# Mutating a minibinder against a Burkholderiaceae superoxide dismutase

The target, a superoxide dismutase from Burkholderiaceae: MKYLALLELGPDQQISALGPHLLCEEIAVWDAYRRGALREMYFQKDPLVVSLVLEAADTEAVRSELAKLPLIGHELLQARIVTMGPWLPLEKLFDKNLLKDNEHE

The starting design, a 65-residue minibinder: MSEEEFGEDEVFEYFEFLFAFIKIARALGATNLDIDDIKELYEVWKNGSFEDFLRRFLEIIRRKQ

In silico complex, binder last:
Amino acid sequence: MKYLALLELGPDQQISALGPHLLCEEIAVWDAYRRGALREMYFQKDPLVVSLVLEAADTEAVRSELAKLPLIGHELLQARIVTMGPWLPLEKLFDKNLLKDNEHE
Amino acid sequence: MSEEEFGEDEVFEYFEFLFAFIKIARALGATNLDIDDIKELYEVWKNGSFEDFLRRFLEIIRRKQ
Repeated sequence: MKYLALLELGPDQQISALGPHLLCEEIAVWDAYRRGALREMYFQKDPLVVSLVLEAADTEAVRSELAKLPLIGHELLQARIVTMGPWLPLEKLFDKNLLKDNEHE
Repeated sequence: MSEEEFGEDEVFEYFEFLFAFIKIARALGATNLDIDDIKELYEVWKNGSFEDFLRRFLEIIRRKQ
């Protein structure tokens, strides 16, 4: 099951404080990818948001994976787990639209 | 030592690297990189073109066979 985690600076933290931990973070991110837990990663600069697409059994497993990341463990970033709603995947909606377009000509 | 000063721009560049690195690693099926390989790819990312980065990435993967 896929989850979205949004990572933002922790309270009273500065972006420059991340610097000393970036190598260890890369190692942990690589390990998460290699194990299949991390699928995709996106970055927003202003405000700083790191978006992770994670593969996990449930939200507890997501929190366990996030806790392995040094930036989370040192409380430099905080994570919010975004619950996927009950709405349909985009591919399913796209397929319906293709059928509707064919009907309308 | 002088490279230990992290401005906001360097942190942002690092995240851009990490995004590209993971996406390409997944596309190539790479699973056997060590810390020195990743550090080298970051240096190529900073100092070269995207083509230089991709070329070096492929060379490292071939070397690991």

The site combines a helical stretch of the target, roughly Ile15 to Arg34, with a neighbouring strand and loop running from Arg39 to Val50. The binder lays its first helix across both, while the following loop and second helix reach the area around the target's Trp30. All structures and binding effects here are computed rather than measured, so they may be mistaken.

## 1. Phe12Trp

The binder's Phe12, in the first helix, lies against the target's Ile15, Phe43, Lys45 and Leu48. With Phe12Trp in place, predicted binding is about the same as for the starting design, which we keep.

The indole touches the same residues. Binder Phe19 picks up target Phe43, but binder Phe15 loses target Met41 and Val50, and binder Phe6 loses target Leu22. The larger ring apparently fits without any net gain.

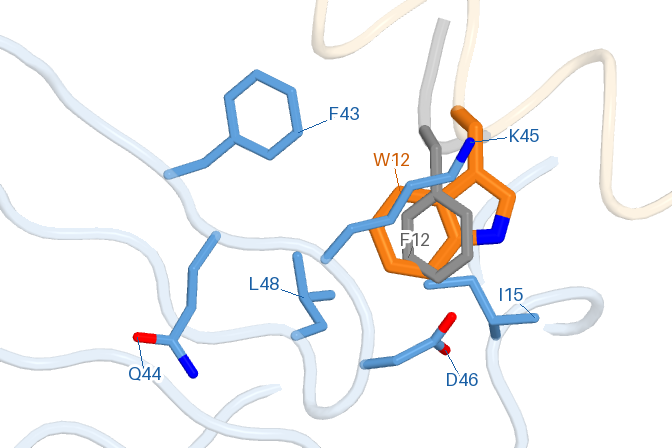
Phe12Trp near target Ile15, Phe43, Lys45 and Leu48, with the old side chain in gray, the new one in orange and target residues in blue. The close-ups each come from a single predicted structure, whose polar contacts are dashed; the description keeps to bonds found in a majority of the models.

## 2. Phe15Arg/Leu18Met

In mid-helix, binder Phe15 sits among target Leu18, Met41, Phe43, Leu48 and Val50, while binder Leu18 meets target Glu26, Val29 and Met41. The double mutant is predicted to associate less readily than the starting design and is dropped.

It has no reliable pose. Burying a charge in so greasy a pocket is probably costly, but this mutant cannot separate the two changes.

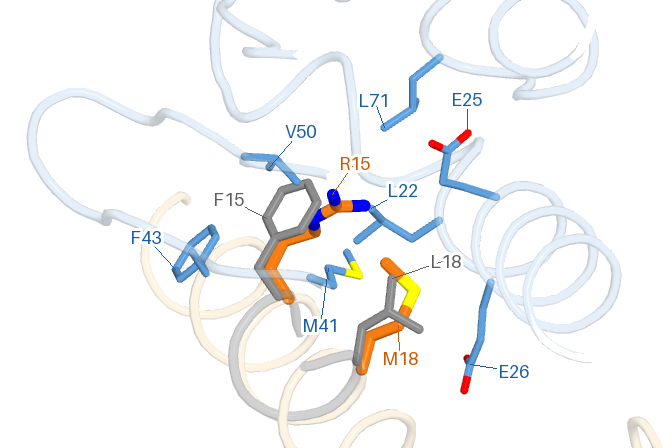
Phe15Arg/Leu18Met with target Leu22, Glu26, Met41, Phe43 and Val50.

## 3. Tyr14Phe

Binder Tyr14 rests on target Leu22 and Glu26, hydrogen bonding to Glu26 and to the Leu22 backbone. Tyr14Phe seems to enhance predicted affinity, giving a new best design so far.

The hydrogen bonds go, but the ring keeps its packing and adds target Glu25. Further along, binder Arg26 forms a salt bridge with target Glu40. Perhaps the hydroxyl never repaid the cost of shedding its water, and the plain ring settles more comfortably.

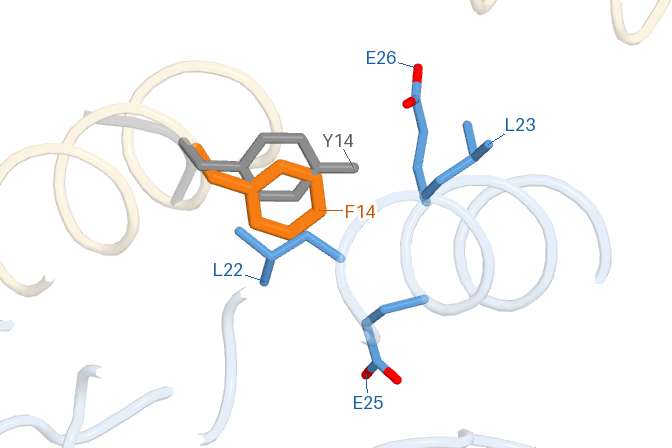
Tyr14Phe beside target Leu22, Glu25 and Glu26.

## 4. Phe21Trp

Binder Phe21, later in the first helix, leans on the target's Trp30. With Phe21Trp in place, modelled binding is far weaker than for the best design so far, so Phe stays.

No convincing complex emerges. There may be too little room for a second indole beside the target's own, though no contacts are available to test that idea.

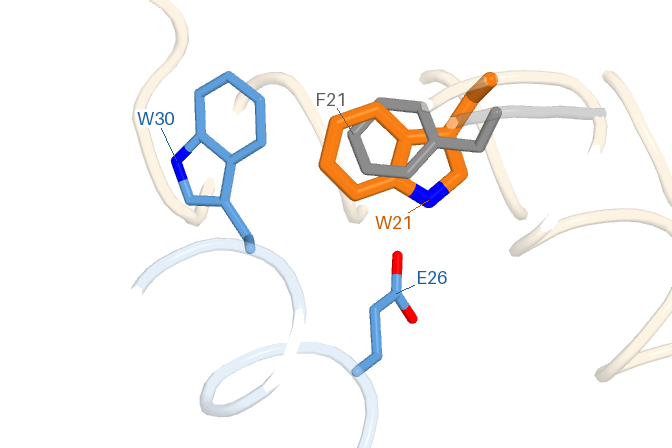
Phe21Trp next to target Glu26 and Trp30.

## 5. Ile22Val

One residue on, binder Ile22 nestles against target Val29 and Tyr33. The Ile22Val mutant is expected to associate less readily than the best design so far and is set aside.

Valine only grazes target Val29, Tyr33 and Leu38. Binder Arg26 also loses its packing on target Glu40, and binder Leu33 its backbone hydrogen bond to target Trp30. Removing one carbon probably leaves this hydrophobic spot underfilled.

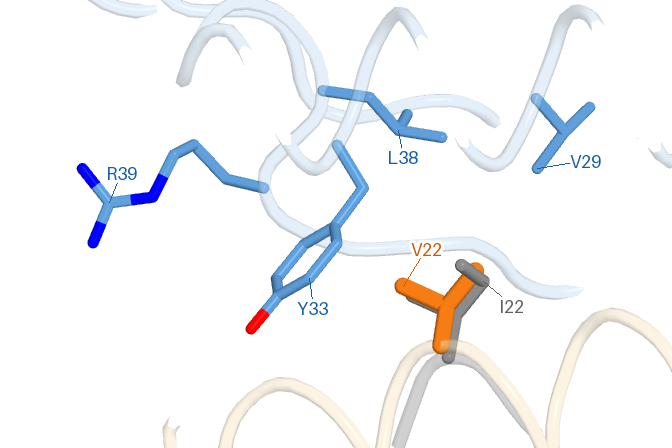
Ile22Val among target Val29, Tyr33, Leu38 and Arg39.

## 6. Leu18Trp

Binder Leu18 bridges the target's helix and strand, touching Glu26, Val29 and Met41. Leu18Trp appears to diminish predicted affinity, and we retain leucine.

The binder's placement becomes uncertain. A rigid double ring is plausibly too bulky for the space between these two elements.

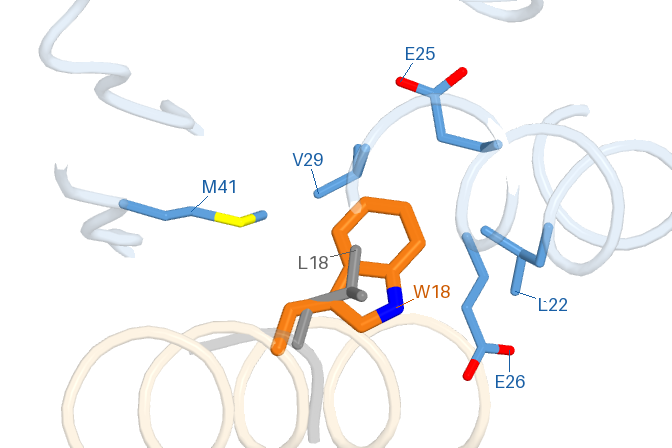
Leu18Trp with target Glu26, Val29 and Met41.

## 7. Arg26Lys

Near the end of the first helix, binder Arg26 contacts target Tyr33 and Glu40, forming a salt bridge with the latter despite the like charge of target Arg39 nearby. With Arg26Lys in place, computed binding is about the same as for the best design so far, which keeps its arginine.

Lysine preserves the salt bridge and, in place of the packing, makes hydrogen bonds involving the backbone with target Tyr33 and Arg39. Either long, positive side chain seems to serve.

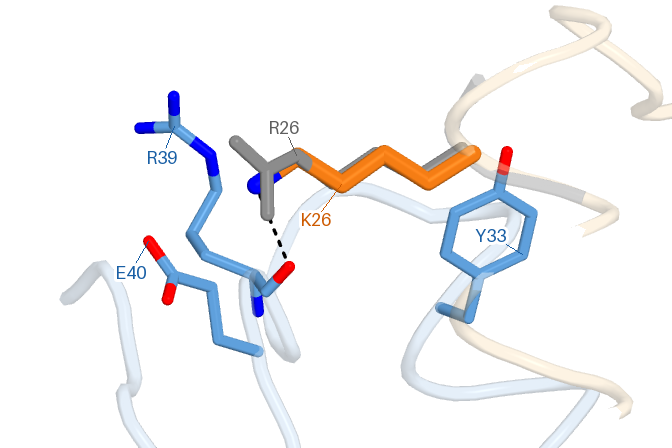
Arg26Lys near target Tyr33, Arg39 and Glu40.

## 8. Ile22Leu

This mutant moves the branch point of binder Ile22, the partner of target Val29 and Tyr33. It is predicted to associate as readily as the best design so far and is not adopted.

Leucine holds those contacts and also reaches target Met41. Taken with the valine result, this suggests that volume matters more here than exact shape.

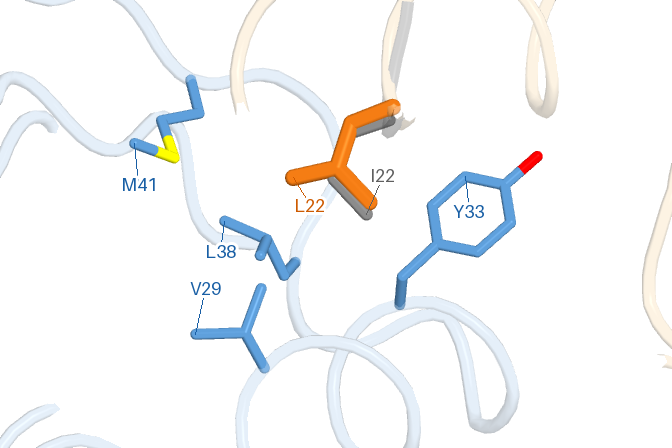
Ile22Leu among target Val29, Tyr33, Leu38 and Met41.

## 9. Phe12Trp with Phe14 present

In the current design, binder Phe12 touches target Ile15, Phe43 and Lys45. Phe12Trp seems to leave predicted affinity intact, and the best design so far is unchanged.

Tryptophan extends to target Leu48, while binder Phe6 gains target Pro20 and binder Phe19 gains target Phe43. Once more, extra ring surface brings no evident benefit.

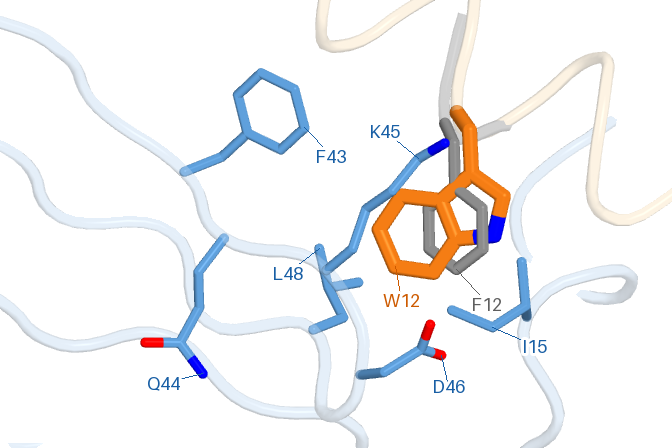
Phe12Trp with target Ile15, Phe43, Lys45, Asp46 and Leu48.

## 10. Phe15Lys

Here binder Phe15 changes alone, in its pocket of target Leu18, Met41, Phe43, Leu48 and Val50. With Phe15Lys in place, binding is predicted to be far weaker than for the best design so far, and the mutant is discarded.

The model finds no dependable way to dock it. Lysine gives up the ring's packing and brings a charge that these nonpolar residues cannot satisfy, which may also explain the earlier arginine mutant.

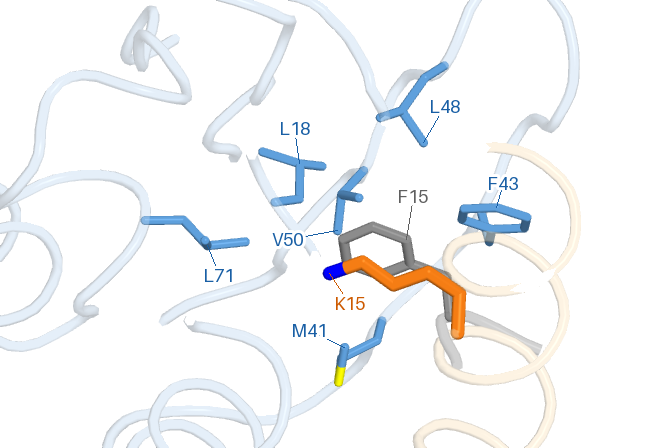
Phe15Lys facing target Leu18, Met41, Phe43, Leu48 and Val50.

## 11. Ile22Gly

Glycine removes the side chain that binder Ile22 presents to target Val29 and Tyr33. This mutant is expected to associate far less readily than the best design so far, so isoleucine remains.

No well-defined pose survives. The result extends the valine trend, and glycine's flexibility may destabilize the helix as well.

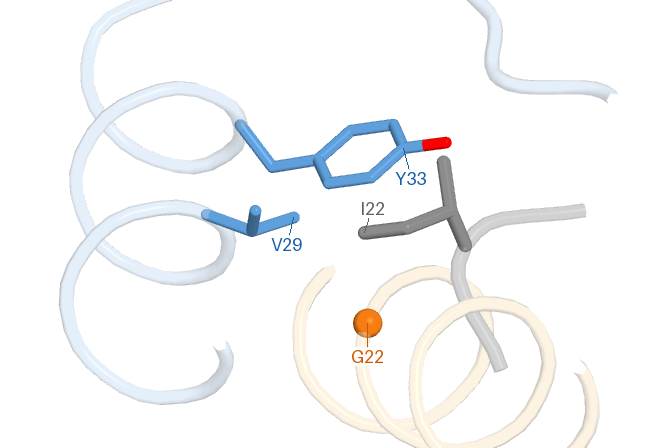
Ile22Gly opposite target Val29 and Tyr33.

## 12. Phe12Tyr

This change adds a hydroxyl to binder Phe12, whose ring meets target Ile15, Phe43 and Lys45. Phe12Tyr appears to enhance modelled affinity and is carried forward.

Tyrosine trades target Phe43 for Leu48 and hydrogen bonds to target Asp46. Binder Glu16 gains a salt bridge with target Lys45, and binder Phe19 contacts target Phe43. A polar tip probably suits this charged loop, offering something that tryptophan's bulk did not.

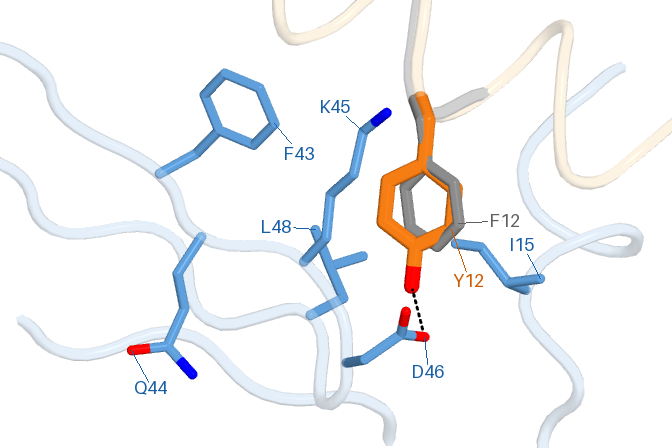
Phe12Tyr beside target Ile15, Phe43, Lys45, Asp46 and Leu48.

## 13. Phe14Met

Binder Phe14 spreads over target Leu22, Glu25 and Glu26. With Phe14Met in place, computed binding is weaker than for the best design so far, and the ring stays.

Methionine loses target Glu25. New contacts from binder Val11, Phe19 and Ile22, to target Leu22, Met41 and Trp30 respectively, evidently do not compensate. A flat, rigid ring likely covers this helical surface better than a flexible chain.

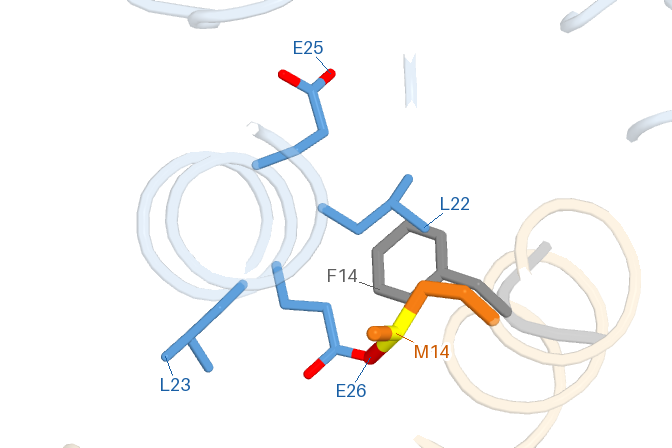
Phe14Met against target Leu22, Glu25 and Glu26.

## 14. Phe19His

Binder Phe19 faces the target's strand at Tyr42 and Phe43. The Phe19His mutant is predicted to associate more readily than the best design so far and takes its place.

Histidine touches only target Tyr42, so the contacts do not explain the gain. A smaller, more polar ring may suit a partly exposed position.

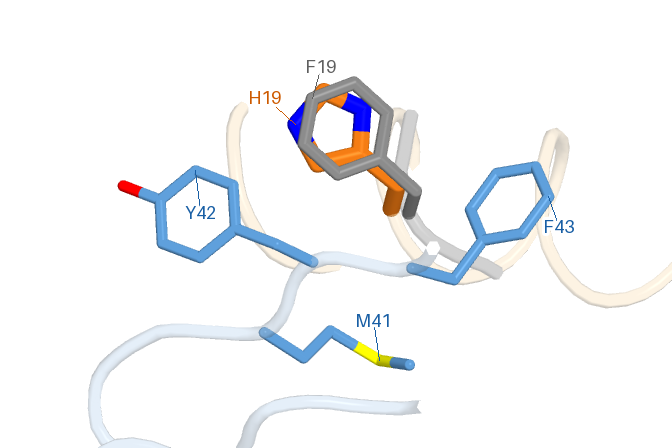
Phe19His near target Met41, Tyr42 and Phe43.

## 15. Phe6Arg

Near the binder's N-terminus, Phe6 lies on target Gly19 and Leu22. Phe6Arg seems to enhance predicted affinity, and we keep it.

Arginine makes no persistent contact with the target, while binder Glu10 now rests on target Leu22. The benefit may be indirect, perhaps through a positive charge stabilizing this very acidic stretch of the binder.

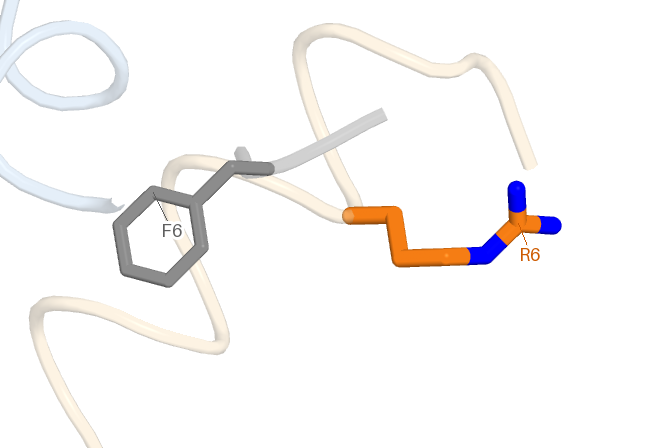
Phe6Arg with the old binder laid onto the new pose, and no target residue close enough to be drawn.

## 16. Ala30Val/Ile38Leu

Binder Ala30, in the loop, makes a backbone hydrogen bond to target Tyr33, and binder Ile38, in the second helix, touches target Glu26, Ile27 and Trp30. With Ala30Val/Ile38Leu in place, predicted binding is stronger than for the best design so far, and both changes are kept.

Valine retains the hydrogen bond, while leucine stays on target Ile27 and Trp30 but leaves Glu26. Binder Ala25 gains target Trp30, and binder Thr31 gains target Arg34. This region may now seat more snugly, though neither change can be credited alone.

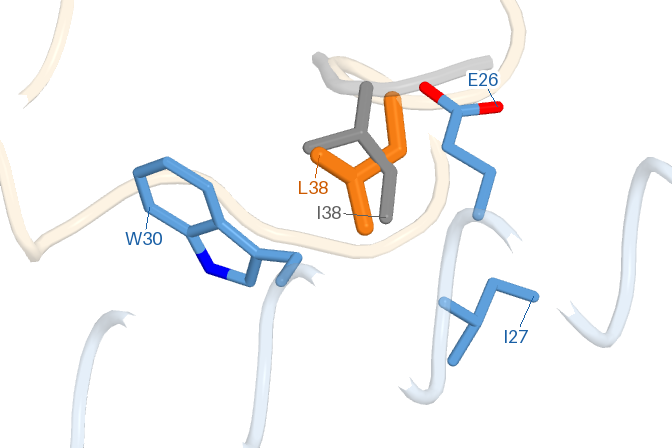
Ile38Leu beside target Glu26, Ile27 and Trp30.

## What this target wants

The best design overall carries Phe6Arg/Phe12Tyr/Tyr14Phe/Phe19His/Ala30Val/Ile38Leu. It has a confidently modelled interface and is predicted to bind far better than the starting design.

Its sequence: MSEEERGEDEVYEFFEFLHAFIKIARALGVTNLDIDDLKELYEVWKNGSFEDFLRRFLEIIRRKQ

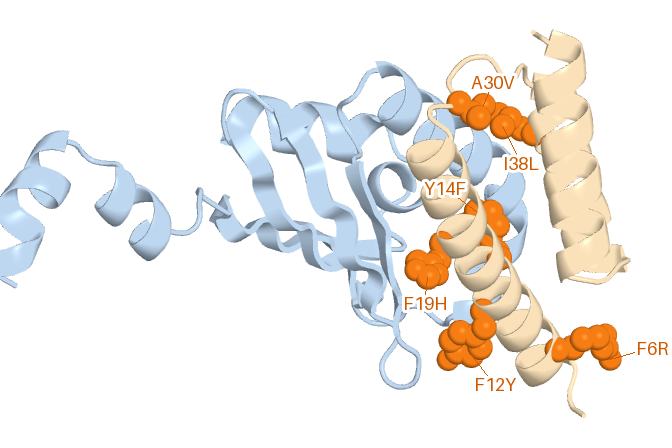
The final complex, with the target in pale blue, the binder in pale orange and the side chains that differ from the start as orange spheres.

The predictions favor a closely fitted hydrophobic face on the binder's first helix. Phe15 fills the pocket around target Leu18, Phe43, Leu48 and Val50, and Leu18 spans target Val29 and Met41. Phe21 meets target Trp30, and position 22 needs the volume of Ile or Leu against target Val29 and Tyr33. At 14, Phe does better than Tyr or Met.

Around this core they favor some polarity: His at 19, Arg over Phe at 6, and Tyr at 12, although its hydrogen bond to target Asp46 is not seen in the final model. Binder Glu16 pairs with target Lys45, and either Arg or Lys at 26 can pair with target Glu40. Val30 and Leu38 are supported only together.

The predictions argue against a positive charge at binder position 15, tryptophan at 18 or 21, and shrinking the side chain at 22.